Mutating a nanobody against a DUF2384 domain protein

The surface covered by the nanobody was a patch of helices and loops on a DUF2384 domain-containing protein from the Parcubacteria group. Its helices offered isoleucines and phenylalanines, while its loops added an asparagine, a tyrosine and positively charged side chains.

The target sequence: MNENSIEFLIEVLTPELAAFVFCESKEKLFEYENNFNTMPAEVKARLDFLLKIIKHLEEICNDEGVRQWFFRPRVRLNGISPIIIFYKGRWKPEDELPQAVMRFAESLCDADVT

The starting nanobody: DVQLVESGGGLVQPGGSLRLSCAYSGSTSSAYLVDWYRQAPGKERELVAGIIFAGPGSADSTNYADSVKGRFTISRDSAKNTVYLQMNSLKPEDTAVYYCNALFASTTTLHDYWGQGTQVTVSS

Modelled complex:
Amino acid sequence: MNENSIEFLIEVLTPELAAFVFCESKEKLFEYENNFNTMPAEVKARLDFLLKIIKHLEEICNDEGVRQWFFRPRVRLNGISPIIIFYKGRWKPEDELPQAVMRFAESLCDADVT
Amino acid sequence: DVQLVESGGGLVQPGGSLRLSCAYSGSTSSAYLVDWYRQAPGKERELVAGIIFAGPGSADSTNYADSVKGRFTISRDSAKNTVYLQMNSLKPEDTAVYYCNALFASTTTLHDYWGQGTQVTVSS
């Protein structure tokens, strides 16, 4: 994880969606992109967590597919869309719902599990 | 067009109670998340309480600012497209304009909407 990680996240999610999941303005995200070491530890933890989820999803779909995946309500998530779980940075990686999203994304990548 | 209408504000004595309502309507799908914020004069707007709507058969997820835990309760009535904030044991420092904010999602976009606010004044 490095300063290019924010550029990648913004490319995949778009600036508006990326700002929502970080609970930061678009301007603040640009600041972090240019000054990665100024990012608070909790923001870095959220970034790292989201990048791992996206990496799993990109094994099976393109950027548009990744974005759509975040918006669809999921039975495995109690009928909640993944994007709602990450909205406004009100979450920590260790929380139950974010962990359920990670396990879901991981299960999609396992070709031997159906 | 999505509209949010807050109601239930007013003047109340310390220790009193009020129930705020946030009714949401429009041509879009149902809200996915509703927050209550408040802003006192000369202060920044702050999150008070939030509710994430779960699917059928699952409990909604709620959260509260530390300053209101145990005194305020957020809930919803999905049949009426309304979210409530029950405010008990009110204190003068709860005086503020209260705003609801609702998040709606379409296929690939997020839309959040704000109400115009309702005044709550806690004073003798």
């Amino acid at each position: 994880m490095n300063e290019n990680s924010i550029e990648f996240l913004i490319e995949v999610l778009t600036p508006e969606l990326a700002a929502f999941v970080f609970c930061e303005s678009k301007e603040k995200l640009f600041e972090y992109e240019n000054n990665f070491n100024t990012m608070p530890a909790e923001v870095k933890a959220r970034l790292d967590f989201l990048l791992k989820i996206i990496k799993h999803l990109e094994e099976i779909c393109n950027d548009e597919g990744v974005r759509q995946w975040f918006f669809r309500p999921r039975v495995r998530l109690n009928g909640i869309s993944p994007i709602i779980i990450f909205y406004k940075g009100r979450w920590k990686p260790e929380d139950e719902l974010p962990q359920a999203v990670m396990r879901f994304a991981e299960s999609l990548c396992d070709a031997d599990v159906t | 067009d999505v509209q949010l209408v807050e109601s239930g504000g007013g003047l109340v004595q310390p220790g009193g109670s009020l129930r705020l309502s946030c009714a949401y309507s429009g041509s879009t799908s149902s809200a996915y998340l509703v927050d209550w914020y408040r802003q006192a004069p000369g202060k920044e707007r702050e999150l008070v309480a939030g509710i994430i709507f779960a699917g059928p058969g699952s409990a909604d997820s709620t959260n509260y600012a530390d300053s209101v835990k145990g005194r305020f309760t957020i809930s919803r009535d999905s049949a009426k497209n309304t979210v409530y904030l029950q405010m008990n044991s009110l204190k003068p420092e709860d005086t503020a304009v209260y705003y609801c904010n609702a998040l709606f999602a379409s296929t690939t976009t997020l839309h959040d909407y704000w109400g115009q606010g309702t005044q709550v004044t806690v004073s003798s």

All structures and effects came from computer predictions and comparisons between them, not from measurements. Residue numbers ran sequentially along each chain, with no antibody numbering scheme.

At the start, the binder's CDR1 placed Tyr32 on target Ile84 and Leu33 on target Tyr87, while Asp35 formed a salt bridge with target Arg90. In CDR2, Ile52 lay against target Ile80 and Ile84, and Gly55 and Ser58 met target Asn78. From CDR3, Leu103 covered target Ile84 and Tyr87, and Leu110 reached target Phe20, Phe71 and Ile83. This design was the first reference, the best so far, from which a mutant was made and against which it was judged.

The first mutant changed Leu103 to Ile and Ser106 to Thr, and computed binding went up. Isoleucine, which branches closer to the backbone, kept the packing on target Tyr87 but gave up that on Ile84. Position 106 only grazed target Phe71 either way. The contacts did not explain the gain, and both mutations entered the reference.

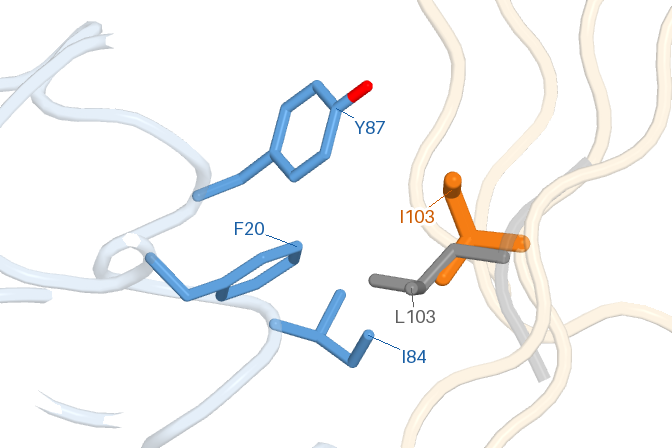
Leu103 to Ile near target Phe20, Ile84 and Tyr87, with the old side chain gray, the new one orange and target residues blue. Only one of the repeated predictions is pictured each time, with dashes for its possible hydrogen bonds; the discussion ignores those that don't recur across predictions.

Next, Thr107 to Trp in CDR3 left computed binding about the same. The large indole skimmed target Phe71 just as threonine had, and although binder Thr108 settled against that ring, the mutation was not kept.

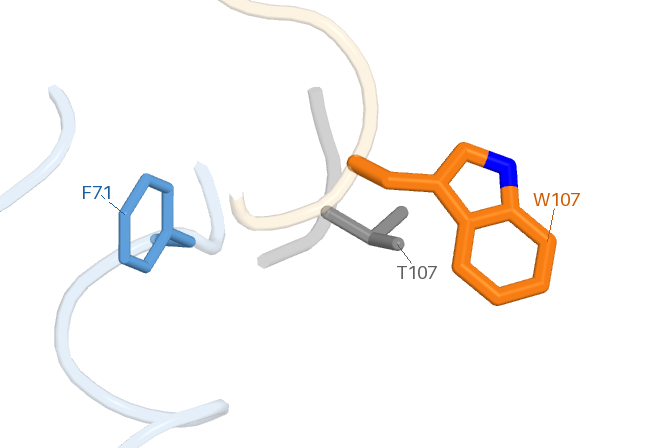
Thr107 to Trp beside target Phe71.

With Leu33 to Val, Phe53 to Leu and Ile103 to Leu, computed binding fell steeply. In the reference, positions 33 and 103 both leaned on target Tyr87, and Phe53 brushed target Ile80. The mutant could not be placed reliably on the target, so there were no new contacts to interpret, and it was discarded.

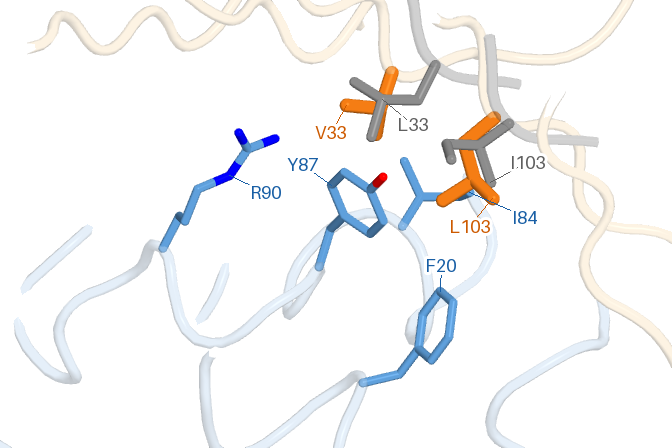
Leu33 to Val and Ile103 to Leu, with target Phe20, Ile84, Tyr87 and Arg90.

A CDR3 mutant pairing Asn101 to Phe with Thr106 to Tyr was expected to be a far weaker binder. Asn101 had hydrogen-bonded to target Tyr87, which a phenylalanine side chain could not do in its place, while Thr106 had hardly reached target Phe71. The lost bond or the added bulk may have mattered, but no dependable complex emerged to show which.

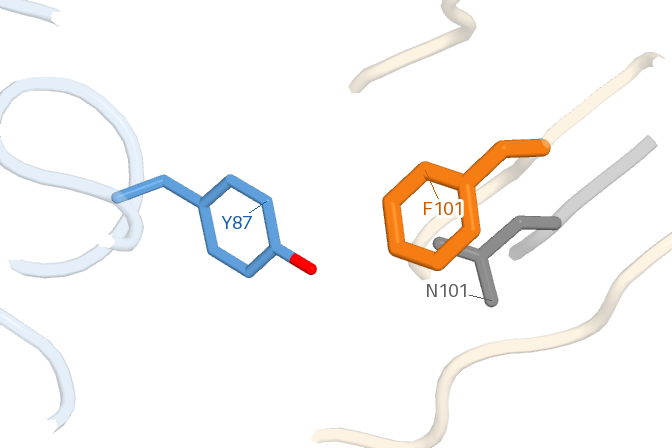
Asn101 to Phe beside target Tyr87.

Asp35 to Gly together with Gly55 to Ile also sent computed binding sharply down. The first removed the carboxylate that paired with target Arg90. The second put a branched side chain where the binder's backbone had hydrogen-bonded to the backbone of target Asn78. Either could have done harm, and the mutant's binding geometry remained uncertain.

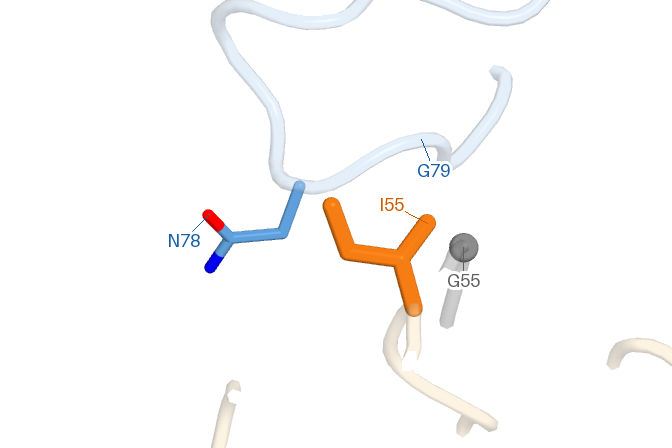
Gly55 to Ile near target Asn78 and Gly79.

Changing Tyr32 to Asn in CDR1 raised computed binding. Both side chains rested on target Ile84, so that contact did not require an aromatic ring. A smaller residue perhaps fitted more comfortably there, although the contacts alone gave no reason. Asn32 joined the reference.

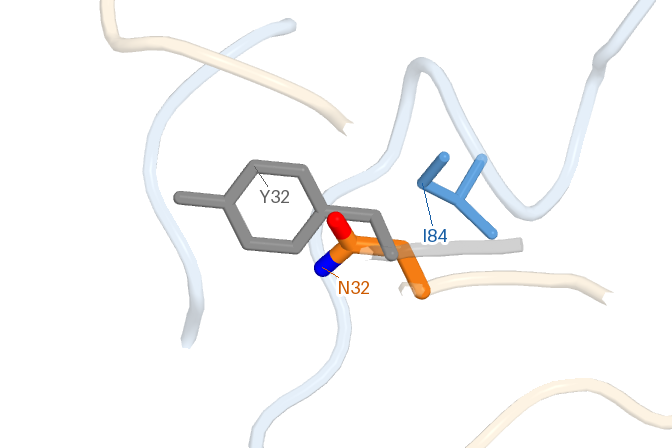
Tyr32 to Asn beside target Ile84.

The combination of Gly55 to Leu, Ile103 to Leu and Thr108 to Leu lowered computed binding. Leu55 kept the backbone bond and added packing on target Asn78 and Gly79. Leu103 regained target Ile84, which binder Leu33 now touched too, and Leu108 spread over target Arg67, Gln68 and Phe71, where threonine had only grazed the ring. Binder Leu110, however, lost a contact it had by then made with target Tyr87. Covering more surface was evidently not enough, and the reference stood.

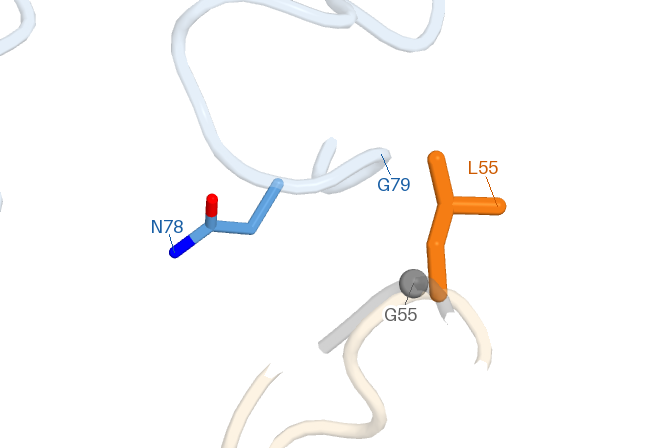
Gly55 to Leu near target Asn78 and Gly79.

Ser58 to Tyr in CDR2 made little difference to computed binding. Tyrosine lay against target Asn78 as serine had, and binder Ala54 picked up target Ile80. The extra bulk seemed to be tolerated without benefit, so serine stayed.

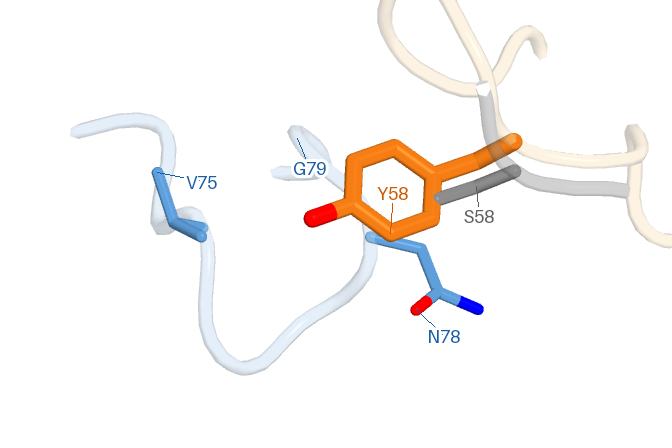
Ser58 to Tyr with target Val75, Asn78 and Gly79.

After Thr107 to Ser, computed binding again held level, and the reference was unchanged. Removing a methyl group preserved the glancing contact with target Phe71. With both tryptophan and serine accepted, position 107 appeared to sit at the margin of the interface.

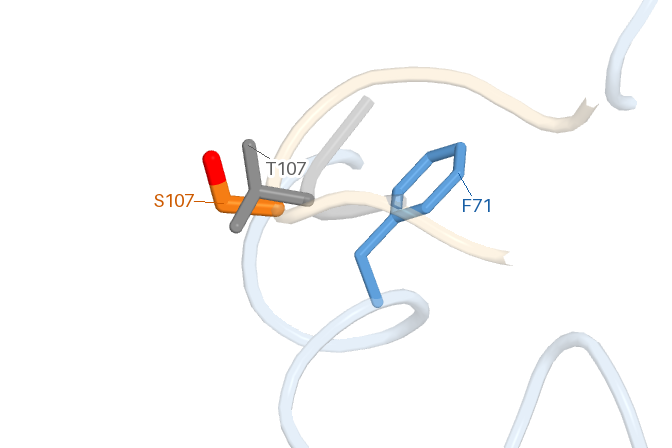
Thr107 to Ser beside target Phe71.

A mutant carrying Ile52 to Met, Ile103 to Met and Thr107 to Ile was expected to bind much more weakly. Met52 held target Ile84 but traded Ile80 for Ile85. Met103 touched target Ile84 as well as Tyr87, while binder Leu110 came off that tyrosine, and position 107 remained marginal. Flexible methionines may have fitted this hydrophobic patch less snugly than branched isoleucines, though neither was tested alone.

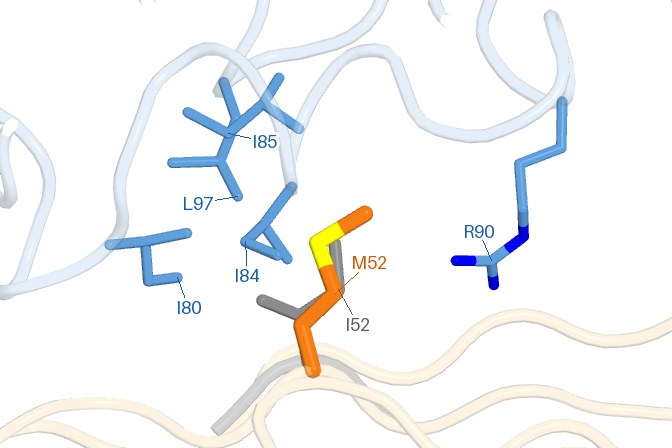
Ile52 to Met among target Ile80, Ile84, Ile85, Arg90 and Leu97.

Then came Gly55 to Ala, Thr107 to Ser and Leu110 to Val, and computed binding rose. Ala55 preserved the backbone bond to target Asn78, Ser107 still skimmed target Phe71, and Val110 covered target Phe20, Ile83 and Tyr87 as leucine had. Since Ser107 had been neutral alone, the gain more likely came from alanine restraining the loop or valine fitting more compactly. All three mutations were carried into the reference.

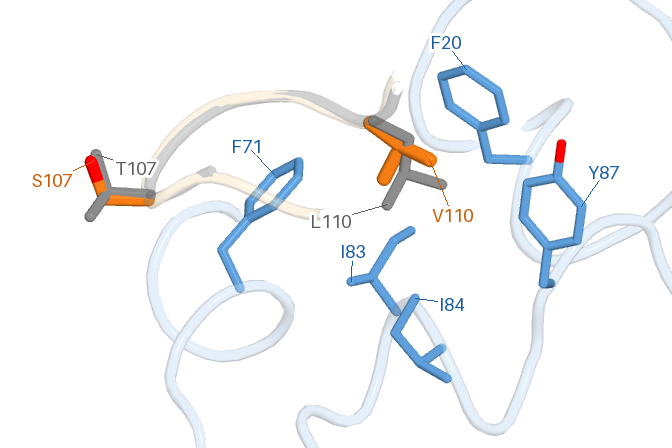
Leu110 to Val and Thr107 to Ser, with target Phe20, Phe71, Ile83, Ile84 and Tyr87.

Asp35 to Gln, Ala55 to His and Ile103 to Asp together brought a large drop in computed binding. Neutral Gln35 lost the salt bridge to target Arg90 and lay against Tyr87 instead. That arginine also lost its packing with binder Leu33 and a hydrogen bond with framework Asn63. His55 kept the backbone bond and leaned on target Asn78 and Gly79. Asp103 added a hydrogen bond to target Tyr87, but placed a charge in a formerly hydrophobic contact. Burying that charge and breaking the salt bridge were both plausible costs.

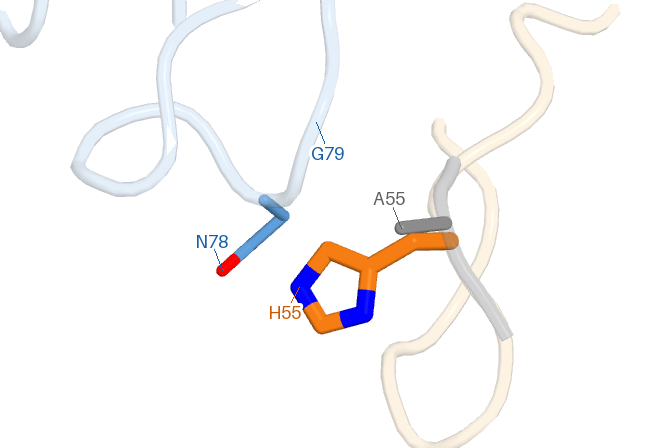
Ala55 to His near target Asn78 and Gly79.

With Gly50 to Ala, Ala55 to Val and Asp112 to Gly, computed binding scarcely moved. Position 50 stayed at the fringe of target Arg90, and Val55 added packing to its backbone bond with target Asn78. Gly112 gave up a salt bridge to target Lys88, while target Arg90 exchanged binder Leu33 and Asn63 for a hydrogen bond with binder Tyr37. The bridge to Lys88 thus looked dispensable, unless the other changes compensated. None was retained.

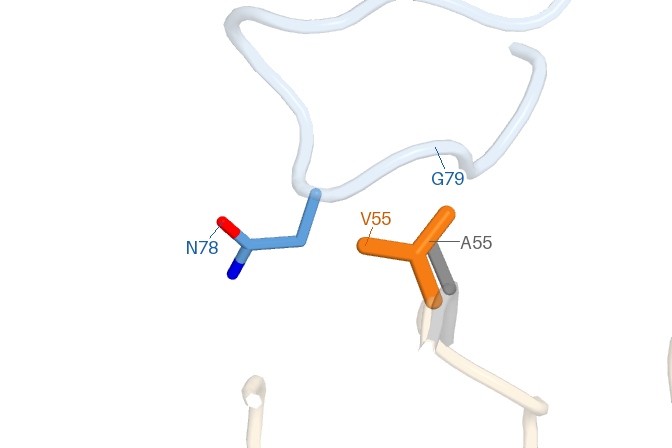
Ala55 to Val near target Asn78 and Gly79.

On its own, Asn32 to Arg took computed binding down. Arginine still rested on target Ile84, but binder Ala105 lost its contact with that residue, and binder Leu33 came away from target Arg90. Asparagine had now outdone both tyrosine and arginine, suggesting that a compact side chain suited this spot.

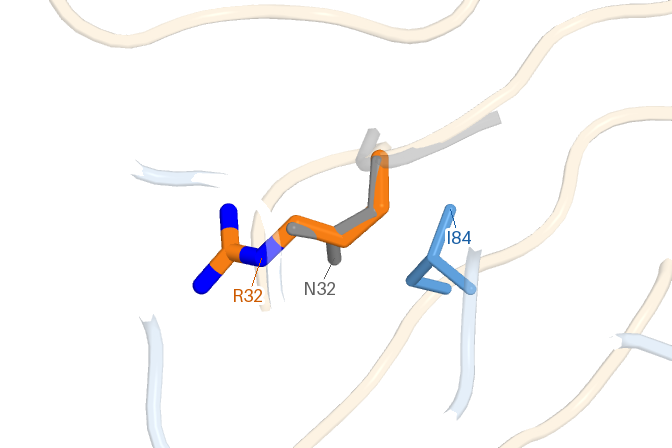
Asn32 to Arg beside target Ile84.

Combining Leu33 to Phe, Asp35 to Ser and Gly50 to Phe gave what was expected to be a much weaker binder. Phe33 kept target Tyr87 but shifted from Arg90 to Ile84, Ser35 made no lasting contact, and Phe50 only brushed target Arg90. Binder Tyr37 replaced Asn63 as that arginine's hydrogen-bond partner, binder Ser61 reached target Leu97, and binder Asp112 bonded to target Tyr87. These additions apparently could not offset the missing salt bridge, the new bulk, or both.

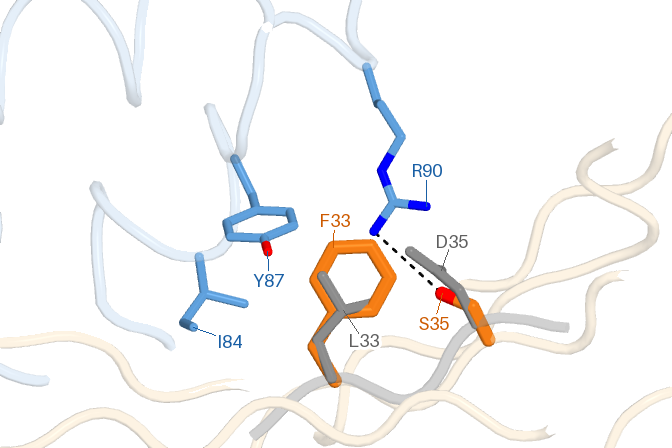
Leu33 to Phe and Asp35 to Ser, with target Ile84, Tyr87 and Arg90.

For Leu33 to Tyr, Ser107 to Phe and Asp112 to Gln, the result was another steep fall in computed binding. Tyr33 left target Arg90 and stretched across Ile84, Tyr87 and Lys88, while Phe107 grazed target Phe71 and Arg72. Hydrogen bonds from binder Gln112 and Asn101 replaced the salt bridge to target Lys88, and binder Asn63 let go of target Arg90. Because positions 107 and 112 had tolerated other changes, the ring at 33 was the likeliest cause, though it was not isolated.

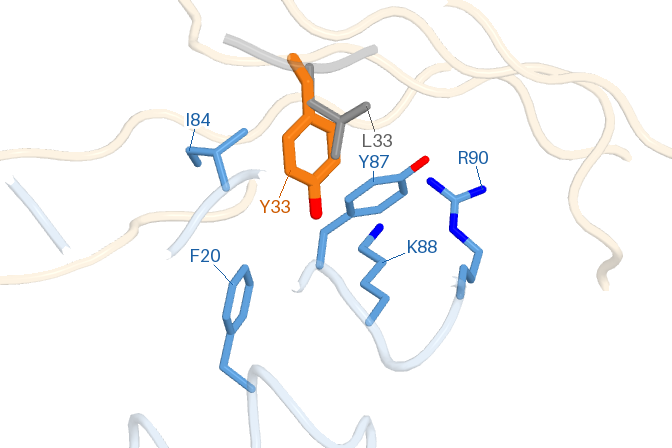
Leu33 to Tyr among target Phe20, Ile84, Tyr87, Lys88 and Arg90.

The single mutation Leu33 to Ala left computed binding essentially unchanged and was not adopted. Alanine lost the packing on target Tyr87 and Arg90 and only just reached Ile84. The leucine's contacts therefore seemed to contribute little, which hinted that any harm from aromatic residues here came from their bulk.

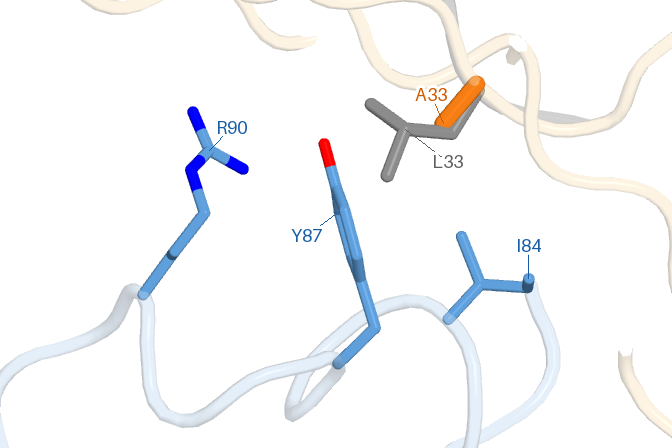
Leu33 to Ala with target Ile84, Tyr87 and Arg90.

A mutant with Gly50 to Met in CDR2 was expected to bind about as well as the reference, so glycine remained. Despite its length, methionine stayed at the edge of target Arg90. The arginine again swapped binder Leu33 and Asn63 for Tyr37, suggesting that these secondary partners were interchangeable.

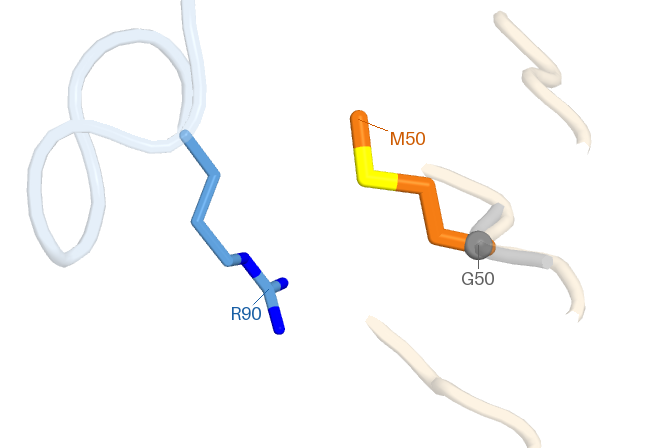
Gly50 to Met beside target Arg90.

With Gly50 to Ala, Ile52 to His and Ala105 to Ile, computed binding declined. His52 hydrogen-bonded to the backbone of target Ile84 and lay against Ile84 and Leu97, but lost Ile80. Ile105 extended from target Ile84 to Ile83, and binder Leu33 and Ile103 also closed on Ile84. Ala50 stayed peripheral to target Arg90, which made the same partner swap as before. A polar ring on a hydrophobic patch, or crowding around target Ile84, could have explained the loss.

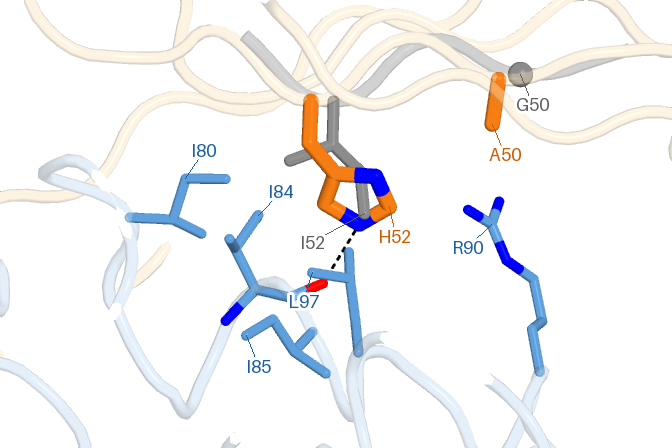
Ile52 to His and Gly50 to Ala, with target Ile80, Ile84, Ile85, Arg90 and Leu97.

The best design overall was thus the reference carrying Tyr32 to Asn, Gly55 to Ala, Leu103 to Ile, Ser106 to Thr, Thr107 to Ser and Leu110 to Val. It was expected to be a far stronger binder than the start, and its interface was predicted with confidence.

Its sequence: DVQLVESGGGLVQPGGSLRLSCAYSGSTSSANLVDWYRQAPGKERELVAGIIFAAPGSADSTNYADSVKGRFTISRDSAKNTVYLQMNSLKPEDTAVYYCNAIFATSTTVHDYWGQGTQVTVSS

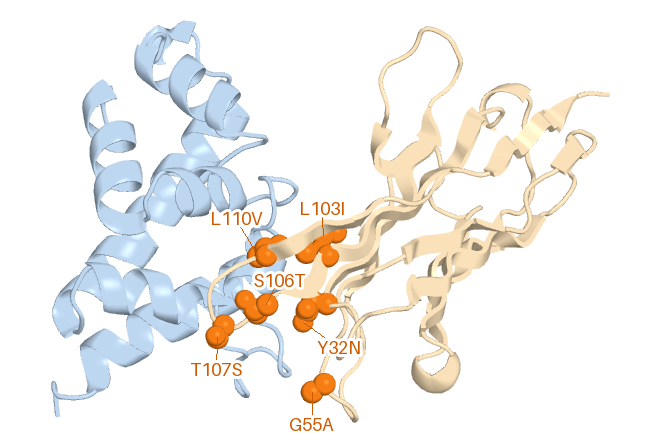
The final complex, with the target pale blue, the binder pale orange and side chains that differ from the start as orange spheres.

For this target, the predictions favored compact aliphatic side chains over the hydrophobic patch: binder Ile52 on target Ile80 and Ile84, Ile103 on target Tyr87, Ala105 on target Ile84, and Val110 on target Phe20, Ile83 and Tyr87. At binder position 32 they preferred asparagine to larger residues, the only gain traced to a single mutation. The favored polar contacts were binder Asp35 paired with target Arg90, and the backbone of a small residue at binder position 55 bonded to target Asn78. Every mutant lacking Asp35 had far lower computed binding, although each carried other mutations too.

Binder positions 50, 58 and 107 accepted both small and large side chains, and position 33 accepted trimming. The changes to avoid, judged only from combined mutations, were aromatic rings at binder positions 33 and 101, and flexible or polar replacements for the isoleucines at 52 and 103. Overall, the predictions favored modest side chains that preserved the existing fit over larger ones that merely touched more of the target.